# A minibinder against an NlpC/P60 domain-containing protein

The target is an NlpC/P60 domain-containing protein from Comamonadaceae.

Target sequence: MKPIDFPTPNPRGWAGLASALGLALLLQGCGTTKPPTSQARPVAQRSEQAVERGRDVALYAMSLLDQGYRWGGRGPATGFDCSGLVVHVFREAAGLDLNGNAAALSRQSRPVQAGALQAGDLLFFNTLGQPNSHVGVYVGQGKFVHAANERSGVRMDRLSDRYYAARFEGAKTMLD

Starting binder: MSDEEAIEILFDALKKELIEYMGPEMYEAAREKFLKLAKSGNSKEVARILFEFLKKLLKKKAEEEQ

Backbone model:
Amino acid sequence: MKPIDFPTPNPRGWAGLASALGLALLLQGCGTTKPPTSQARPVAQRSEQAVERGRDVALYAMSLLDQGYRWGGRGPATGFDCSGLVVHVFREAAGLDLNGNAAALSRQSRPVQAGALQAGDLLFFNTLGQPNSHVGVYVGQGKFVHAANERSGVRMDRLSDRYYAARFEGAKTMLD
Amino acid sequence: MSDEEAIEILFDALKKELIEYMGPEMYEAAREKFLKLAKSGNSKEVARILFEFLKKLLKKKAEEEQ
Repeated sequence: MKPIDFPTPNPRGWAGLASALGLALLLQGCGTTKPPTSQARPVAQRSEQAVERGRDVALYAMSLLDQGYRWGGRGPATGFDCSGLVVHVFREAAGLDLNGNAAALSRQSRPVQAGALQAGDLLFFNTLGQPNSHVGVYVGQGKFVHAANERSGVRMDRLSDRYYAARFEGAKTMLD
Repeated sequence: MSDEEAIEILFDALKKELIEYMGPEMYEAAREKFLKLAKSGNSKEVARILFEFLKKLLKKKAEEEQ
């Protein structure tokens, strides 16, 4: 992916935030009696099992670095996109069957309190001008694994990289 | 030398580099995971997979330092 020059960081205008809030309200729907999981209290502490499962998830994600879209066998026919990688990793390493795109995964996961980030947590980014349009797996040391695009496949990047830091929406977890 | 011993030797030999790249918690988690897998069977295949995994990680570490 390094050969592709990304444009200057996308300015995150307040219009984008307003659109994100409006979309979130629409996705709550009138037919539910409970809020989506993504509105639950942020996780501050994890059980030993959740910590261990998170490490397994992170290790498996790292094992997929530089692999094409077919690591470990027969993945989706078209290979990994960002959410496809997460779905595959959680199924194989945690025994959890997740579904949907990055936004759907965000709604299915619990917010993580600042400073409580652990290996195996999901990092959500706004890379397409829409909230939670990209997702990766945190692997510790300020690094995450994600399927950046079809050309680069699975790669590791730092949260501190200017591009990702400017677009970071939050950390969430599927493990407790 | 058994395959389990080979796994232990690989992790010990690369401990400093792996801890620098992934942190001490992830280093221990990886070590425990691969040893557990080797003990449950297929230890030769597990050792081979580990060797390829560690080569990949250290290659990535070297690329980031350039």

Nothing here has been measured: every structure and every effect on binding is a model's prediction.

## Contacts from binder helices 1 and 2

Variant Met22→Asn is predicted to bind far more loosely than the starting binder, which is the initial working design. Met22, in helix 1, only grazes target Met62, Val139 and Gln141, and with Asn the model cannot place the binder reliably. A short polar amide probably suits this partly hydrophobic spot poorly.

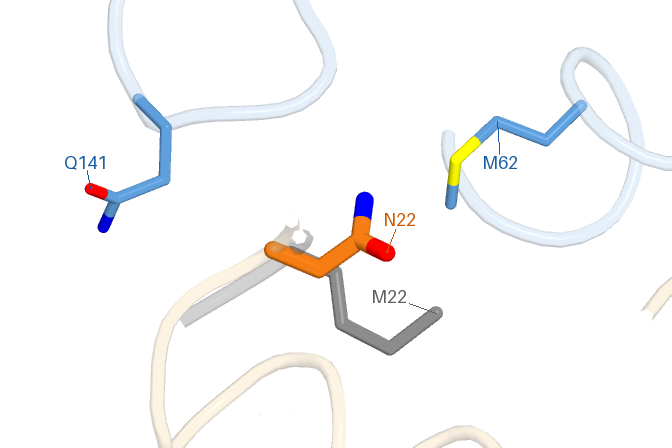
Met22→Asn near target Met62 and Gln141, with the old side chain gray, the new one orange and target residues blue. Dashes in these pictures mark polar contacts in a single prediction; a bond that most other predictions lack is treated as absent in the text.

Lys33→Arg scores far below the working design in predicted binding. Lys33, in helix 2, forms a salt bridge with target Asp56, while the variant has no dependable binding arrangement. Arg keeps the charge, so its bulkier tip may be what fits badly.

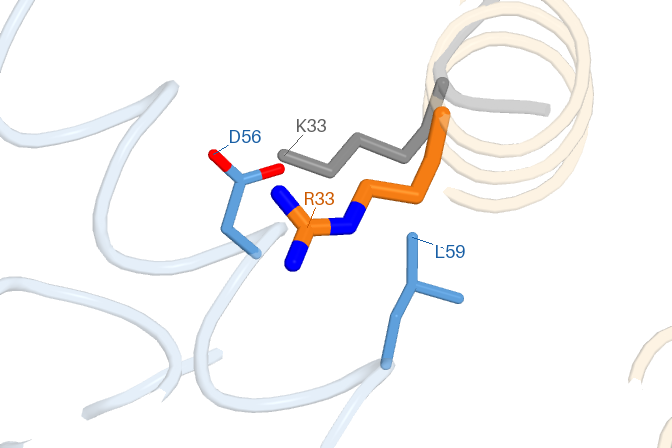
Lys33→Arg beside target Asp56 and Leu59.

## The far end of binder helix 3

With Glu64→Tyr, the binder is a weaker predicted hit than the working design. Glu64 makes salt bridges with target Lys143 and Arg158. A neutral ring cannot replace that charge pairing, which may be why the modelled complex becomes uncertain.

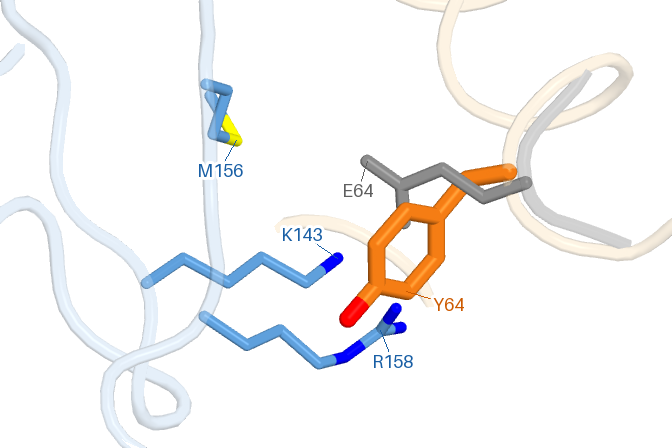
Glu64→Tyr laid onto the earlier design's pose, with target Lys143, Met156 and Arg158.

Under Leu57→Ala, computed affinity goes down. Leu57 rests against target Met62, and the variant finds no convincing placement. Alanine's methyl group is probably too short to supply the same hydrophobic contact.

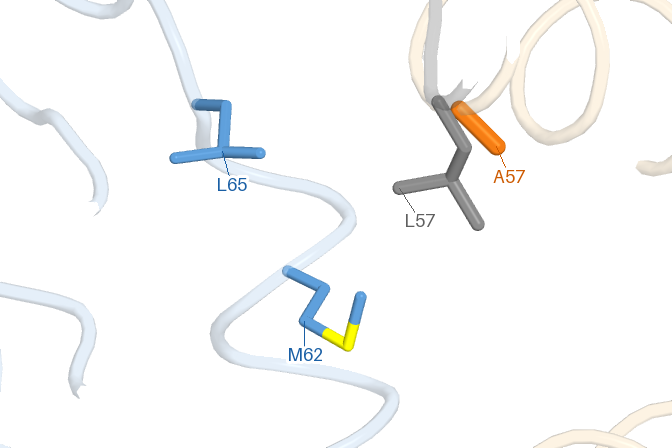
Leu57→Ala near target Met62 and Leu65.

## Binder helices 1 and 3, on and off the contact face

Asp12→Lys is expected to raise affinity, and this variant becomes the working design. Neither residue at this helix 1 position keeps up a contact with the target, so contacts do not explain the gain. Reversing a charge on an acid-rich helix might help indirectly.

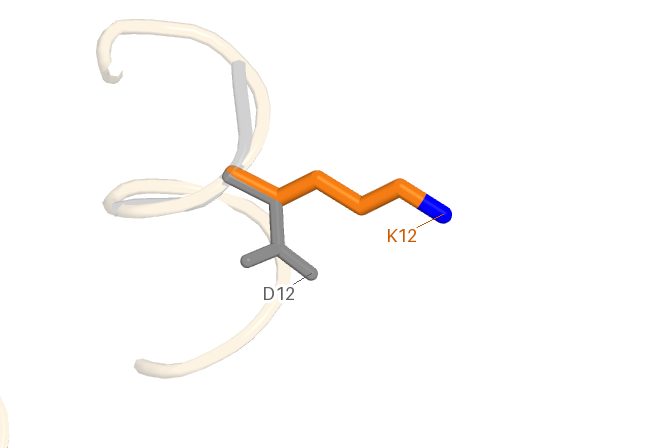
Asp12→Lys with the old binder laid onto the new pose and no target residue close enough to draw.

Predicted binding after Phe53→Leu is much weaker. Phe53, in helix 3, lies against target Met62 and Ser63, and with Leu the binder's position is unresolved. Leu is hydrophobic too, which suggests that the ring's size and flat shape matter.

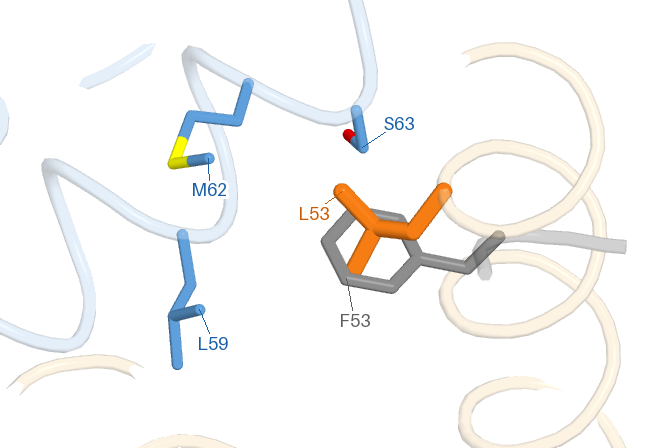
Phe53→Leu with target Leu59, Met62 and Ser63.

Variant Met22→Asn, now on the Lys12 background, is predicted to be far looser than the working design. Here Met22 sits firmly against target Met62, and Asn again leaves the complex poorly defined. Both backgrounds point to a need for a longer, nonpolar side chain.

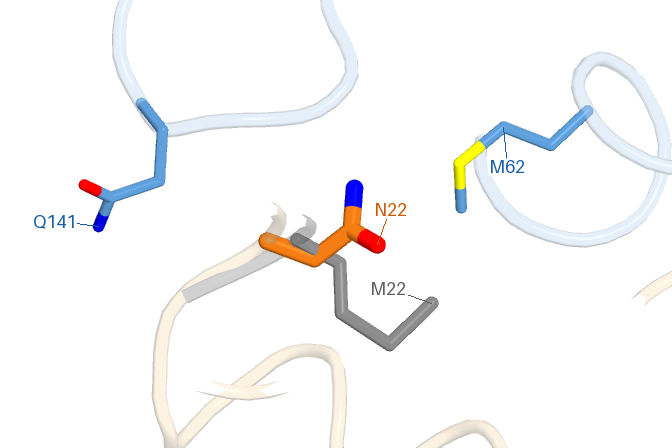
Met22→Asn near target Met62 and Gln141.

Glu64→Arg ranks far below the working design in the prediction. Glu64 pairs with target Lys143 and Arg158, whereas the variant cannot be docked with any certainty. Like Tyr, Arg removes the acid, and it also brings a positive charge to a positive patch, a plausible reason for the larger penalty.

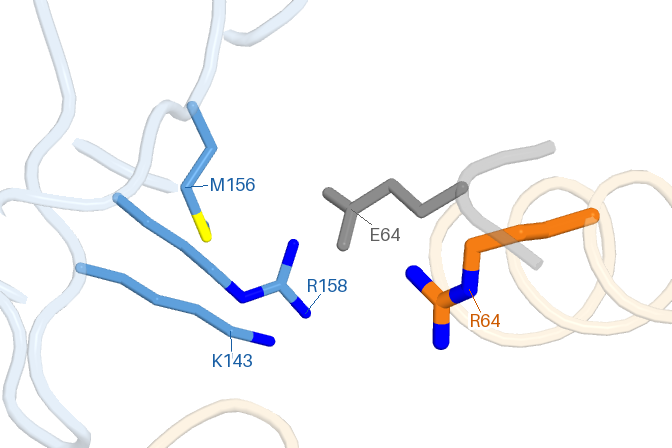
Glu64→Arg laid onto the earlier design's pose, with target Lys143, Met156 and Arg158.

Leu57→Ala, repeated with Lys12 present, gives a weaker predicted hit. Ala57 loses Leu's contact with target Met62 and the binder shifts, taking Phe53 off target Met62 and Ser63. In the new arrangement, binder Tyr21 meets target Met62, the backbone of binder Gly23 hydrogen-bonds to target Gln141, and binder Lys36 pairs with target Glu52. These additions apparently do not repay the lost helix 3 packing.

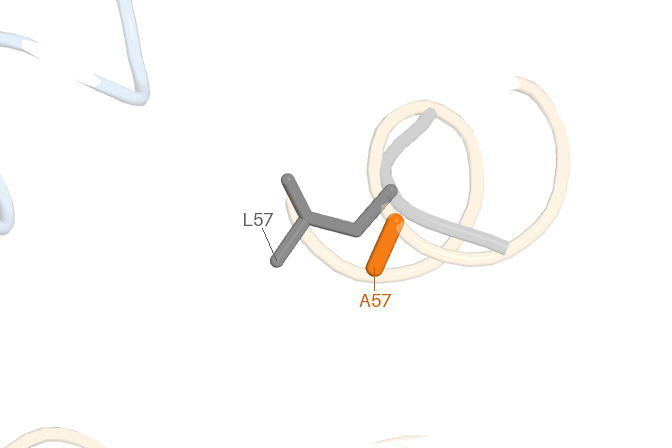
Leu57→Ala with the old binder laid onto the new pose and no target residue close enough to draw.

## Binder helix 2

Under Met26→Glu, modelled affinity falls sharply. Met26 nestles against target Arg55, Ala58 and Leu59, and the variant has no trustworthy bound position. Although the arginine could offer a counter-charge, the site is largely nonpolar, and burying a carboxylate there is probably costly.

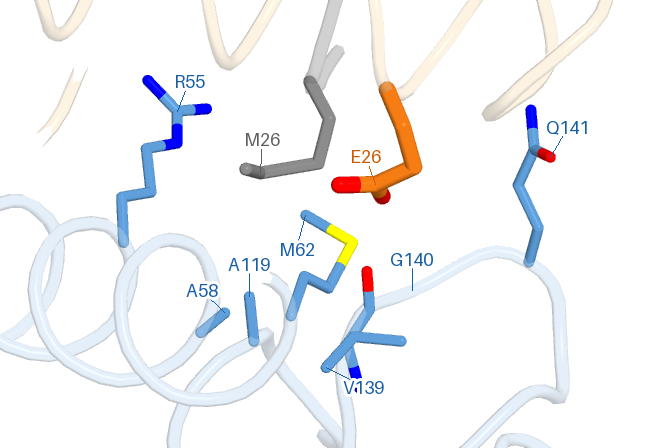
Met26→Glu among target residues including Arg55, Ala58, Met62 and Val139.

Phe34→Ser is expected to lower affinity greatly. Neither residue has a lasting contact with the target, yet the binder moves. Its Lys60 leaves target Leu65 and Asp66, and its Glu64 loses target Lys143, while the Gly23 and Lys36 contacts of the previous shift reappear. Phe34 may support the binder's own core, holding the contact helices in register.

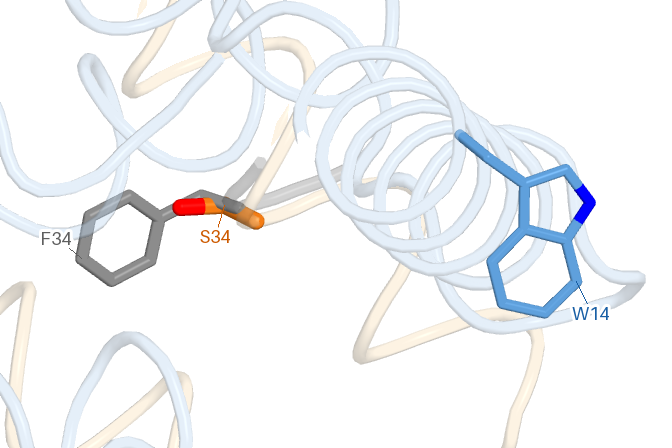
Phe34→Ser with target Trp14.

## Binder helix 3 along target residues 59 to 66

Predicted binding after Lys60→Arg is stronger, and the mutation joins Lys12 in the working design. Both side chains lie along target Leu65 and form a salt bridge with target Asp66. With the partners unchanged, the gain may come from the guanidinium group, which offers more hydrogen-bonding options to a carboxylate and a broader surface for packing.

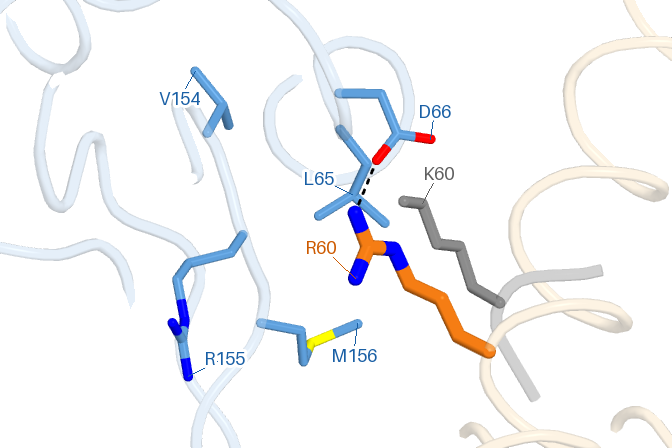
Lys60→Arg with target Leu65, Asp66, Val154, Arg155 and Met156.

Variant Phe53→Leu, this time alongside Arg60, is predicted to be far looser than the working design. Phe53 spans target Leu59, Met62 and Ser63, but Leu reaches only Met62. The binder shifts and gains a hydrogen bond from its Gly23 backbone to target Gln141. That bond has now accompanied several losses, so a new contact alone is poor evidence of improvement.

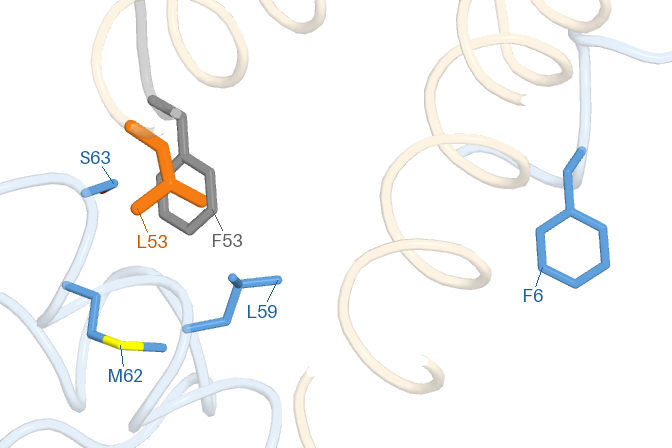
Phe53→Leu with target Phe6, Leu59, Met62 and Ser63.

Glu52→Met places the binder far below the working design in computed binding. Binder Glu52 leans on target Ile4, whereas Met only brushes target Ser63. The binder also shifts, and its Arg60 comes away from target Leu65. The added hydrophobicity seems to buy no useful packing, and the displacement may account for the loss.

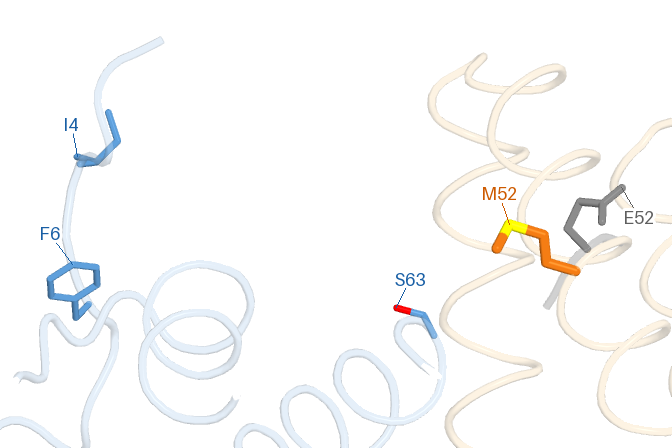
Glu52→Met with target Ile4, Phe6 and Ser63.

The Leu57→His binder is a much weaker predicted hit. In this background Leu57 is only in light contact with target Met62 and Leu65, yet His leaves the binding mode undetermined. Taken with the Ala variants, this suggests that the position needs both bulk and nonpolar character.

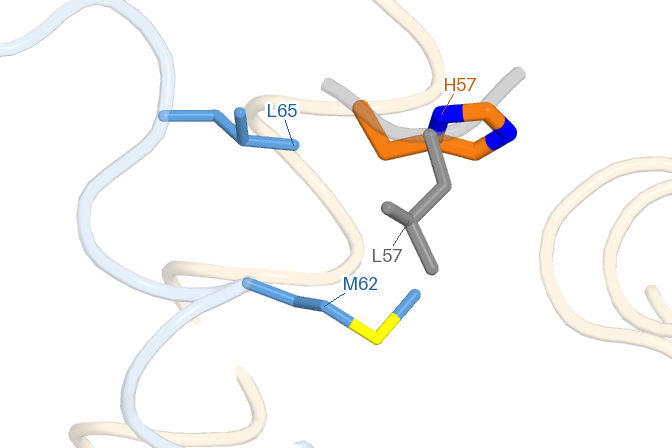
Leu57→His near target Met62 and Leu65.

## The margins of the interface

Under Glu20→Phe, predicted affinity drops steeply. Old and new side chains alike merely skim target Gln141 from helix 1, so the contacts leave the result unexplained. One possibility is the cost of an exposed aromatic ring where a soluble acid used to be.

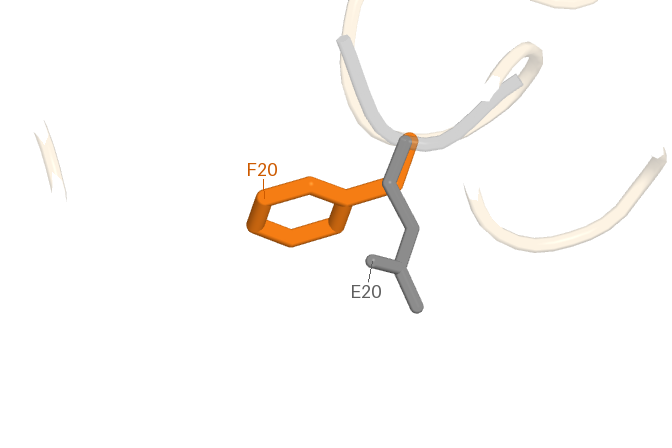
Glu20→Phe, with no target residue close enough to draw.

Lys55→Arg in the binder is expected to raise affinity, and it is carried forward. This helix 3 position has no persistent target contact with either residue, and its charge is unchanged. The contacts give no reason for the gain.

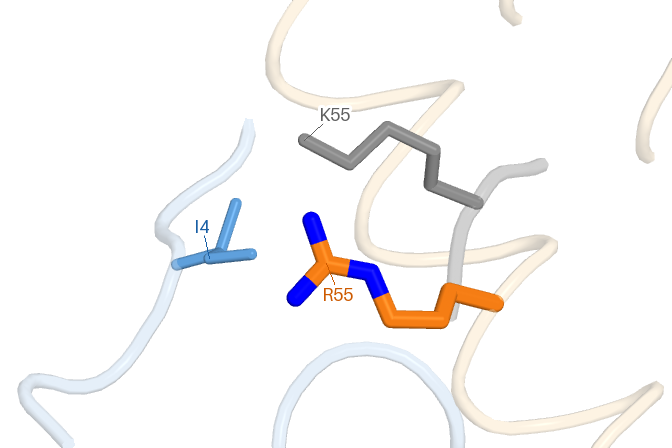
Binder Lys55→Arg with target Ile4.

## What this target wants from a binder

The best design overall carries Asp12→Lys, Lys60→Arg and Lys55→Arg. It is predicted to bind far better than the starting binder, and its interface is modelled with confidence.

Final binder: MSDEEAIEILFKALKKELIEYMGPEMYEAAREKFLKLAKSGNSKEVARILFEFLRKLLKRKAEEEQ

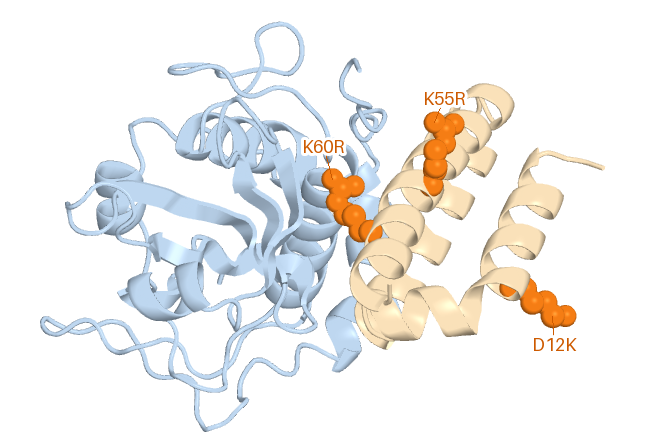
The whole final complex, with the target pale blue, the binder pale orange and the side chains that differ from the start as orange spheres.

The predictions favor full-sized nonpolar side chains against the target helix bearing Ala58, Leu59, Met62 and Ser63. Binder Met22, Met26 and the ring of Phe53 carry this patch, joined by Ala30. Leu57 is also preferred to Ala or His, although it is not among the final model's firm contacts. Binder Lys33 ends up against target Leu59 rather than paired with Asp56, and Lys is favored over Arg there.

Around that patch, the predictions favor matched charges: Arg at binder position 60 for target Asp66, and an acid at 64 for target Arg158. The final model also pairs binder Glu25 with target Arg55, which binder Ala29 contacts too. Binder Tyr21 lies against target Lys143 and Met156 and makes a backbone hydrogen bond to Lys143, while binder Lys56 hydrogen-bonds to the backbone of target Ser63 and Leu65. Positions 21, 25, 29, 30 and 56 are never mutated here, so their roles rest on the modelled structure alone.

Away from the main contacts, the predictions favor binder Lys12 and Arg55 and keeping Phe34. They argue against smaller or polar residues on the hydrophobic patch, against removing or reversing the charge at 64, and against trading the peripheral binder acids Glu20 and Glu52 for hydrophobic side chains.